# Substitutions in a minibinder against a DUF4145 protein

The target was a DUF4145 domain-containing protein from the Parcubacteria group. Its site combined helical surfaces and loops, with exposed aromatic side chains among charged ones. The binder was a helical miniprotein of 85 residues.

Target sequence: MKDKNNKNKKEKKILSQIKLKYFTVPKNGQDNFICFQCKKRSTKIGSGNMRVSPPEIRCEDCAIKNYAVEEGLDSLSVAASRRRRIFDISYLFQEMVIDRILKEEDKTYKNLSGEEYERAIEIASEMWNDNRVISKEEKWYIEETPSQKEIEEVFNEILDGIFLHRVEVLK

Starting binder: MTIEELIEELEELKEELENGEKDVDDGIEELSVLLKEISKHIGAEDYKAINYKHSRAKYIFDEEEKVDTVIDTIEEAIEVLEKLL

Co-folded model of the target and the binder:
Amino acid sequence: MKDKNNKNKKEKKILSQIKLKYFTVPKNGQDNFICFQCKKRSTKIGSGNMRVSPPEIRCEDCAIKNYAVEEGLDSLSVAASRRRRIFDISYLFQEMVIDRILKEEDKTYKNLSGEEYERAIEIASEMWNDNRVISKEEKWYIEETPSQKEIEEVFNEILDGIFLHRVEVLK
Amino acid sequence: MTIEELIEELEELKEELENGEKDVDDGIEELSVLLKEISKHIGAEDYKAINYKHSRAKYIFDEEEKVDTVIDTIEEAIEVLEKLL
């Protein structure tokens, strides 16, 4: 006799802890959610807008398809690869935010706990989302394939504006 | 959770993924909860590396590559935790 009921119970406990502490989403693995777009039941979250109530959660298939349609792509594999590149670019921005926060607090990664880093990455993720209109020039990031140094120069200009203003206000 | 309990949970999750008994996206979500607990025990350098691999996994289109990446992430987490024992 398989032990699936105990595994499902364990998964519900884990998801409940996430919901209480981090964000409110459908219970993954135990509850299907209804994709906001295709209206089909899914367990695979592809994208979500957590800034509205209720959250607009789309399945992975819809997220990839939407991107393919928006970019005029015939290949879902290409669409998925481009979404991955956008994620990598967003993660670079978030790391640059964290580096600036650490510099201002006179800290290094050696003096930082995993929990403190987790909190810092959450802040950086929020800054990325708040500044997506500035970084929504996906055509430049995707089609012209700038070097990481070129991307960093653009991000440094954005962050200089944000952090310089913040320091002046505190003084 | 204790470090030993976290390692046991990670090994169970790894086995379920290797055997095809658990959908990889469900595994990613379970790993995210475990990583929150793991962050309490390890430093930022180790956590950053593990968190990046985990955060990127959902954007992998090829399912075999996605499963391999999640399994690699779990193995790295176990290795880091075992150093604390």

At the start, binder helix 3 lay along target Phe87, Tyr91 and Tyr117, while helix 2 reached target Glu118 and Glu122. Nothing was measured in a laboratory: all structures and outcomes were computed predictions. Each variant was made from, and compared with, the best design so far, called the template.

## Glu21Lys

Binder Glu21 sat in a loop with no consistent target contact. Reversing its charge was predicted to weaken binding greatly. The variant could not be placed reliably on the target, so no contacts were available to explain the loss.

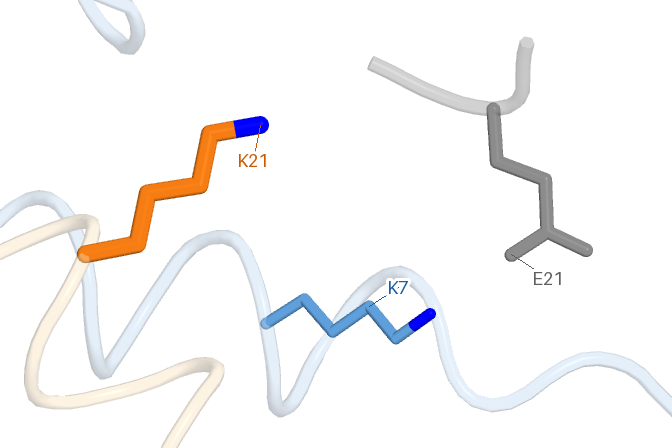
Glu21Lys overlaid on the template's pose near target Lys7, with the old side chain gray, the new one orange and target residues blue. Here and below, any dashes link polar atoms that lie close in one sampled model; only those that persist from model to model count as bonds in the text.

## Glu16Leu and Glu21Asp

This pair made helix 1 position 16 hydrophobic and shortened the acid at 21; neither glutamate had steadily touched the target. Predicted affinity increased sharply, and the variant became the template.

The new residues also lacked stable contacts, but the binder shifted. Its Lys58 and Tyr59 gained backbone hydrogen bonds to target Arg83, while other contacts disappeared, including its Tyr52 hydrogen bond to target Asp88. The benefit was probably indirect, and neither substitution could be credited alone.

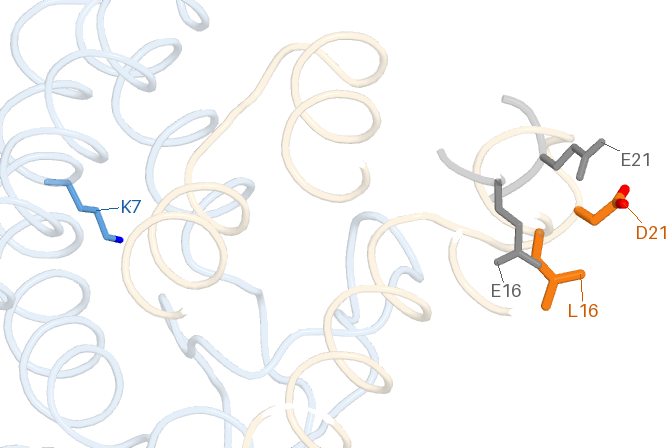
Glu16Leu and Glu21Asp, shown with target Lys7.

## Ser55Met

Ser55, in binder helix 3, rested against target Phe87. With methionine there, the modelled interface improved, and the substitution was carried forward. Met55 kept that contact and also reached target Gln94. Its longer, flexible, nonpolar side chain probably covered this aromatic patch better than serine had.

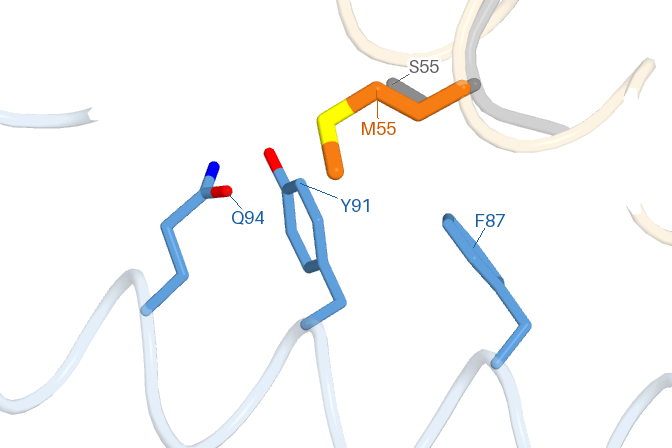
Ser55Met beside target Phe87, Tyr91 and Gln94.

## Lys66Asp

Lys66, in binder helix 4, had no regular partner on the target. Aspartate brought a large predicted loss. It only grazed target Asn28, and the binder moved, gaining a salt bridge from its Asp25 to target Arg51 but losing its Phe61 contact with target Leu76. These exchanges did not clearly explain the result.

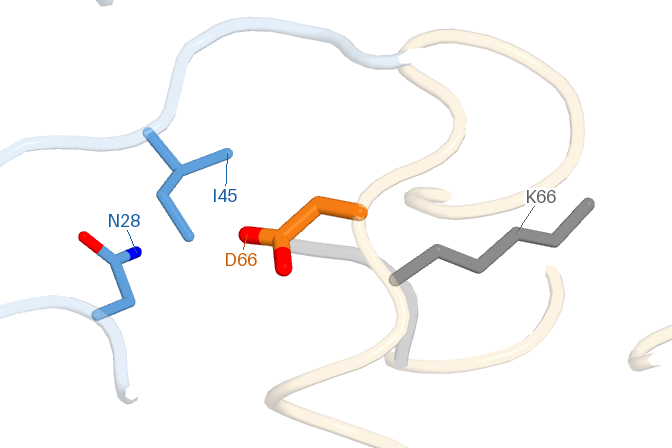
Lys66Asp near target Asn28 and Ile45, with the template overlaid on the new pose.

## Ala44Lys

Ala44, in binder helix 3, nestled against target Leu112 and Tyr117 and shared a backbone hydrogen bond with Leu112. Predicted affinity was much lower with lysine, and no dependable binding arrangement emerged. Where backbones approach this closely, a long, charged side chain probably has too little room.

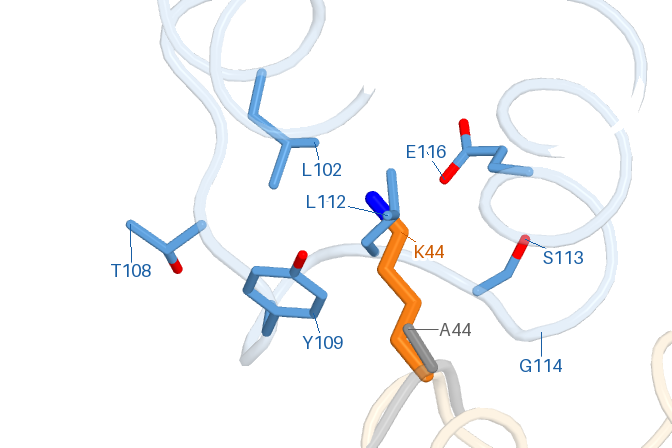
Ala44Lys overlaid on the template's pose among target Tyr109, Leu112, Ser113 and Gly114.

## Glu63Ile

Glu63, in binder helix 4, formed a salt bridge with target Lys40. Replacing it with isoleucine was predicted to strengthen binding, giving a new template.

In a shifted pose, Ile63 settled against target Val25, Ile45, Gly48, Met50 and Ile57, while binder Asp23 and Asp26 gained salt bridges to target Arg51. Burying a branched hydrocarbon in this nonpolar patch, together with the new charge pairs, plausibly outweighed the lost bridge.

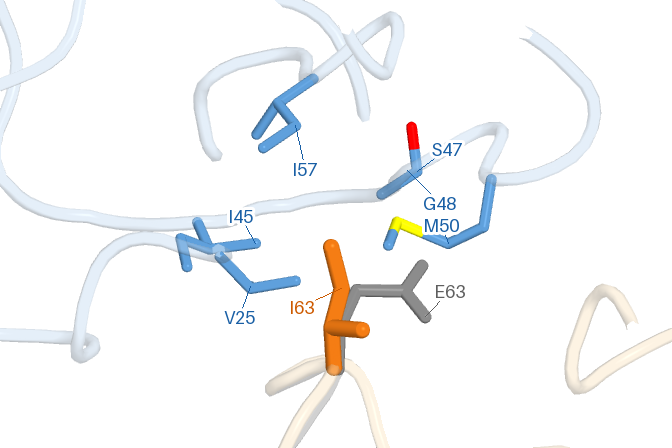
Glu63Ile among target Val25, Ile45, Met50 and Ile57, with the template overlaid on the new pose.

## Asp23Val

Binder loop residue Asp23 lay against target Met50 and Arg51, hydrogen bonding to the former's backbone and pairing with the latter's charge. Valine left predicted affinity essentially unchanged and was not kept. It preserved the packing without the polar bonds, and a new salt bridge from binder Glu29 to target Arg51 may have compensated.

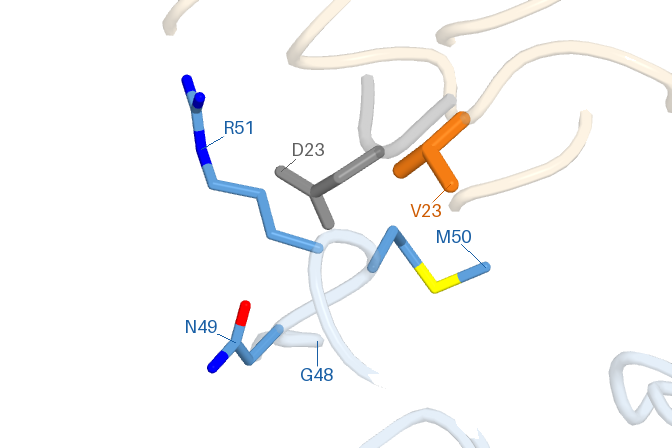
Asp23Val beside target Asn49, Met50 and Arg51.

## Ala44Asn

Asparagine replaced the binder alanine tucked against target Leu112 and Tyr117. The modelled interface deteriorated markedly. Asn44 still touched both and hydrogen bonded to the backbone of target Tyr109 and Leu112, but the original backbone-to-backbone bond disappeared. Packing was also lost between binder Glu45 and target Tyr109, and between binder Asp23 and target Arg51. As with lysine, extra bulk probably disturbed a close fit.

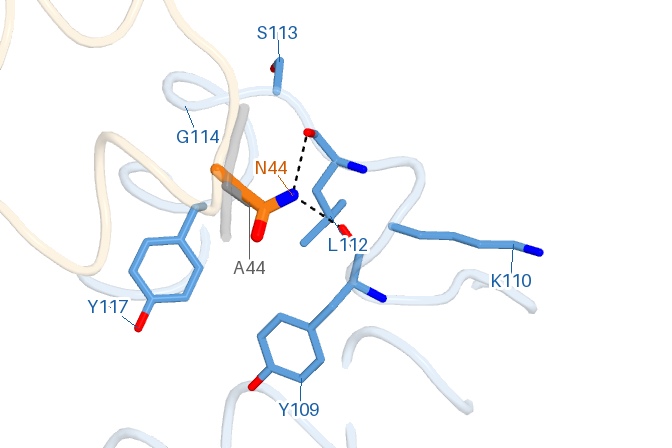
Ala44Asn with target Tyr109, Leu112 and Tyr117.

## Asp23Asn and Arg56Glu

This variant neutralized binder Asp23, the partner of target Met50 and Arg51, and reversed the charge of helix 3 Arg56, which leaned on target Phe87. Predicted affinity decreased.

Glu56 kept its packing and gained a salt bridge to target Arg84, but Asn23 retained only packing against Met50. As the pose shifted, binder Met55 left target Phe87, and binder Ile63 left target Val25 and Ile57. The new charge pair apparently could not offset these losses.

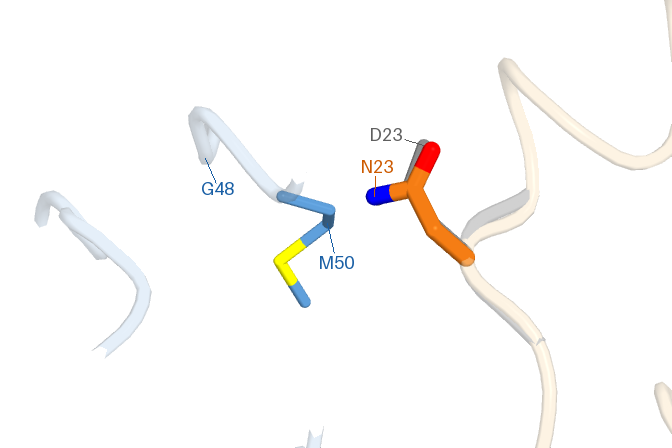
Asp23Asn near target Gly48 and Met50, with the template overlaid on the new pose.

## Asp25Gln and Arg56Val

Binder Asp25, in helix 2, only brushed target Arg51, while binder Arg56 lay against target Phe87. Substituting glutamine and valine produced a large predicted loss and left the binder's placement uncertain. Valine's short, branched side chain suits helices poorly and may have contributed, but the two effects could not be separated.

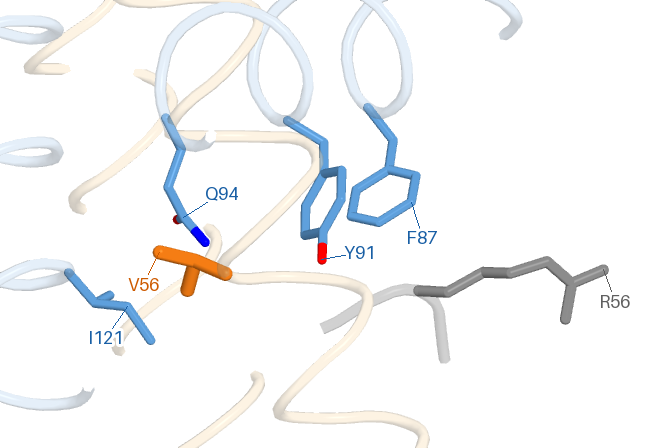
Arg56Val overlaid on the template's pose near target Phe87, Tyr91, Gln94 and Ile121.

## Arg56Lys and Ile63Pro

Lysine replaced binder Arg56 beside target Phe87, and proline replaced binder Ile63 in the target's nonpolar patch. The modelled interface was about as good as before, and the template stayed. Lys56 maintained the Phe87 contact, probably because lysine also has a long aliphatic stem. Pro63 touched only target Ile45 and Met50, suggesting that partial nonpolar coverage could suffice in this pairing.

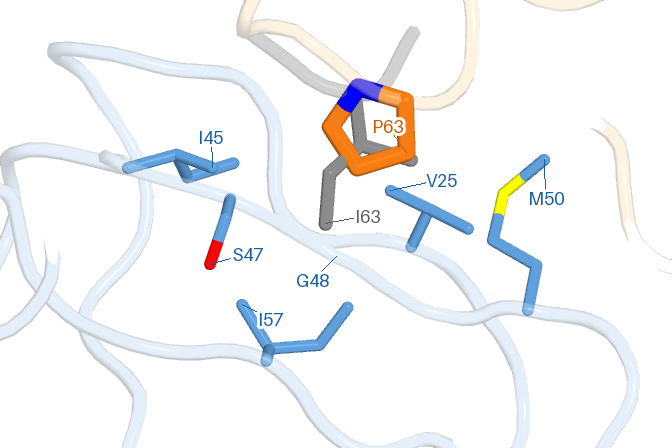
Ile63Pro among target Val25, Ile45, Met50 and Ile57.

## Asp21Lys

Binder Asp21 had no lasting contact with the target. Lysine here was predicted to weaken binding severely, again leaving no trustworthy pose. Since lysine had now fared badly in place of both acids, a longer-range charge effect or a change in the loop was plausible, although the contacts established neither.

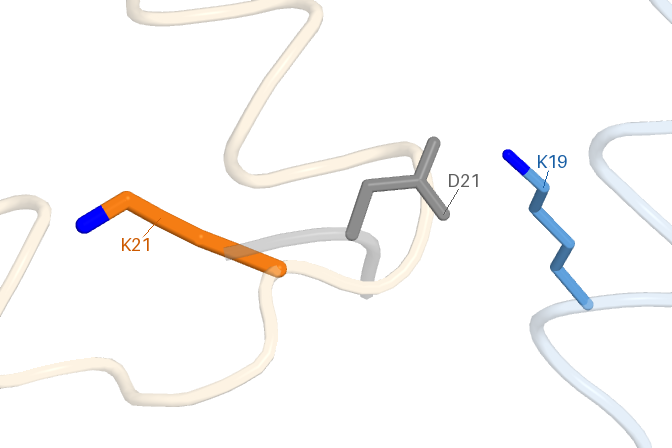
Asp21Lys overlaid on the template's pose near target Lys19.

## Tyr47Phe

Tyr47, in binder helix 3, pressed against target Gly114, Tyr117 and Glu118 and hydrogen bonded to Glu118. Predicted affinity held steady without its hydroxyl, and the template was retained. Phe47 made the same packing contacts, and binder Asn19 newly touched target Lys19. The ring therefore seemed more important than the hydrogen bond.

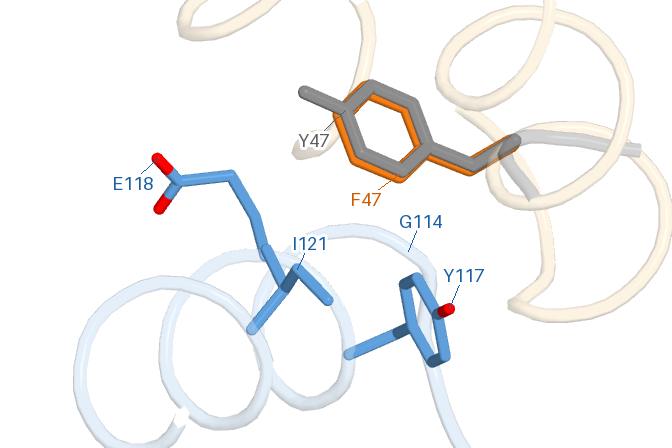
Tyr47Phe with target Gly114, Tyr117, Glu118 and Ile121.

## Glu45Tyr and Tyr59Lys

Both substitutions lay in binder helix 3, where Glu45 touched target Tyr109 and Tyr59 covered target Ile86 and Phe87. Predicted affinity was lower. Tyr45 kept the same partner, but Lys59 reached only Phe87. Binder Lys36 gained a salt bridge to target Glu118, while binder Ile63 and Glu64 lost target Ile45 and Lys27, respectively. Removing the ring at 59 was a plausible cause, though it was not tested alone.

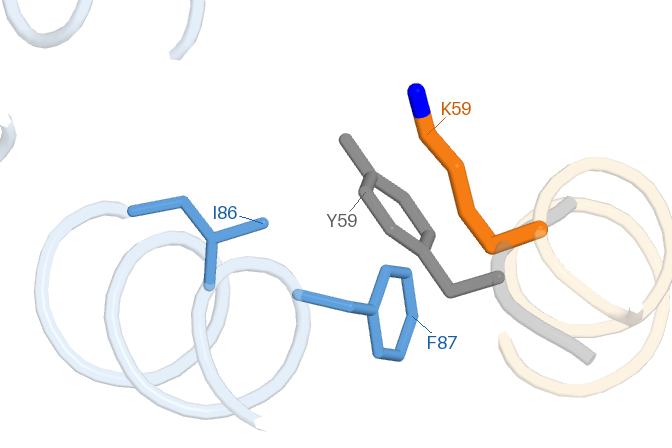
Tyr59Lys beside target Ile86 and Phe87.

## Phe61Trp

Binder loop residue Phe61 rested on target Arg83. Enlarging it to tryptophan brought no clear predicted gain or loss, so phenylalanine stayed. Trp61 kept that contact, consistent with either ring fitting against arginine. Elsewhere, binder Val67 gained target Tyr22 while binder Ile63 lost target Ile45 and Ile57, perhaps an even trade.

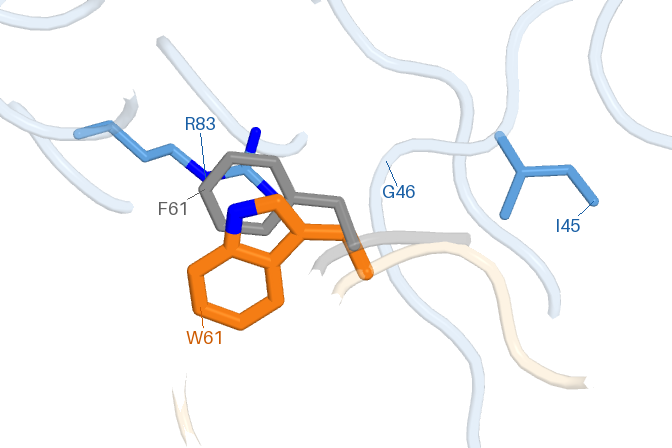
Phe61Trp with target Ile45, Gly46 and Arg83.

## Lys36Met and Glu64His

Lys36, in binder helix 2, touched target Glu118 and formed a salt bridge with Glu122; Glu64, in helix 4, paired with target Lys27. With methionine and histidine in their places, the modelled interface deteriorated sharply.

Met36 only skimmed the two glutamates, and His64 found no stable partner. The binder shifted, losing its Asp23 bridge to target Arg51 and its Tyr59 contact with target Ile86. Lost charge complementarity was the likely reason, with each substitution's share unknown.

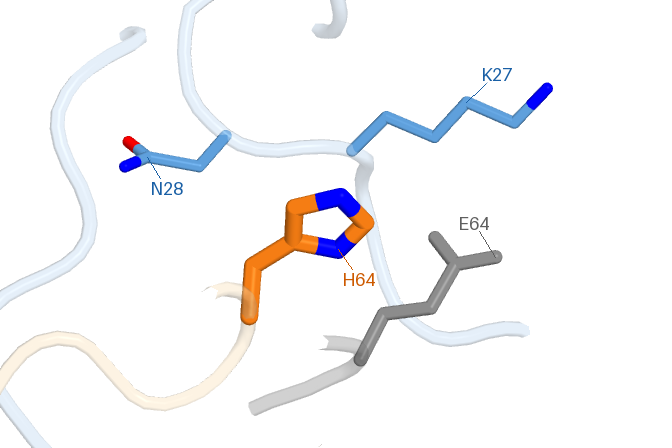
Glu64His near target Lys27 and Asn28.

## The resulting design

The best design carried Glu16Leu, Glu21Asp, Ser55Met and Glu63Ile. Its predicted affinity was much higher than the starting binder's, and its interface was modelled with confidence.

Final binder: MTIEELIEELEELKELLENGDKDVDDGIEELSVLLKEISKHIGAEDYKAINYKHMRAKYIFDIEEKVDTVIDTIEEAIEVLEKLL

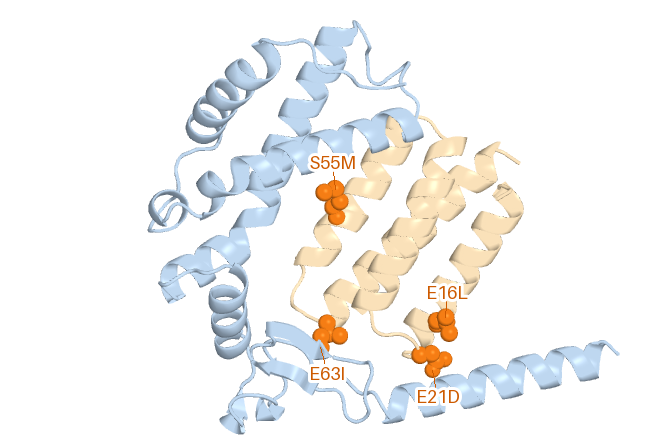
The whole final complex, with the target pale blue, the binder pale orange and side chains that differ from the start as orange spheres.

## What this target wants from a binder

The predictions favored nonpolar coverage along binder helix 3: methionine at 55, a long side chain at 56 and probably an aromatic at 59 around target Phe87, with a ring at 47 and a small alanine at 44 against target Tyr117. Beyond that helix, they favored a nonpolar residue at 63 facing target Ile45 and Met50, and accepted phenylalanine or tryptophan at 61.

Around this core, the preferred design paired binder Lys36 with target Glu122, binder Glu64 with target Lys27, and binder acids at 23 and 26 with target Arg51, although valine was tolerated at 23. The predictions argued against larger residues at binder position 44, lysine at 21, aspartate at 66, and removing the charges at 36 and 64 together.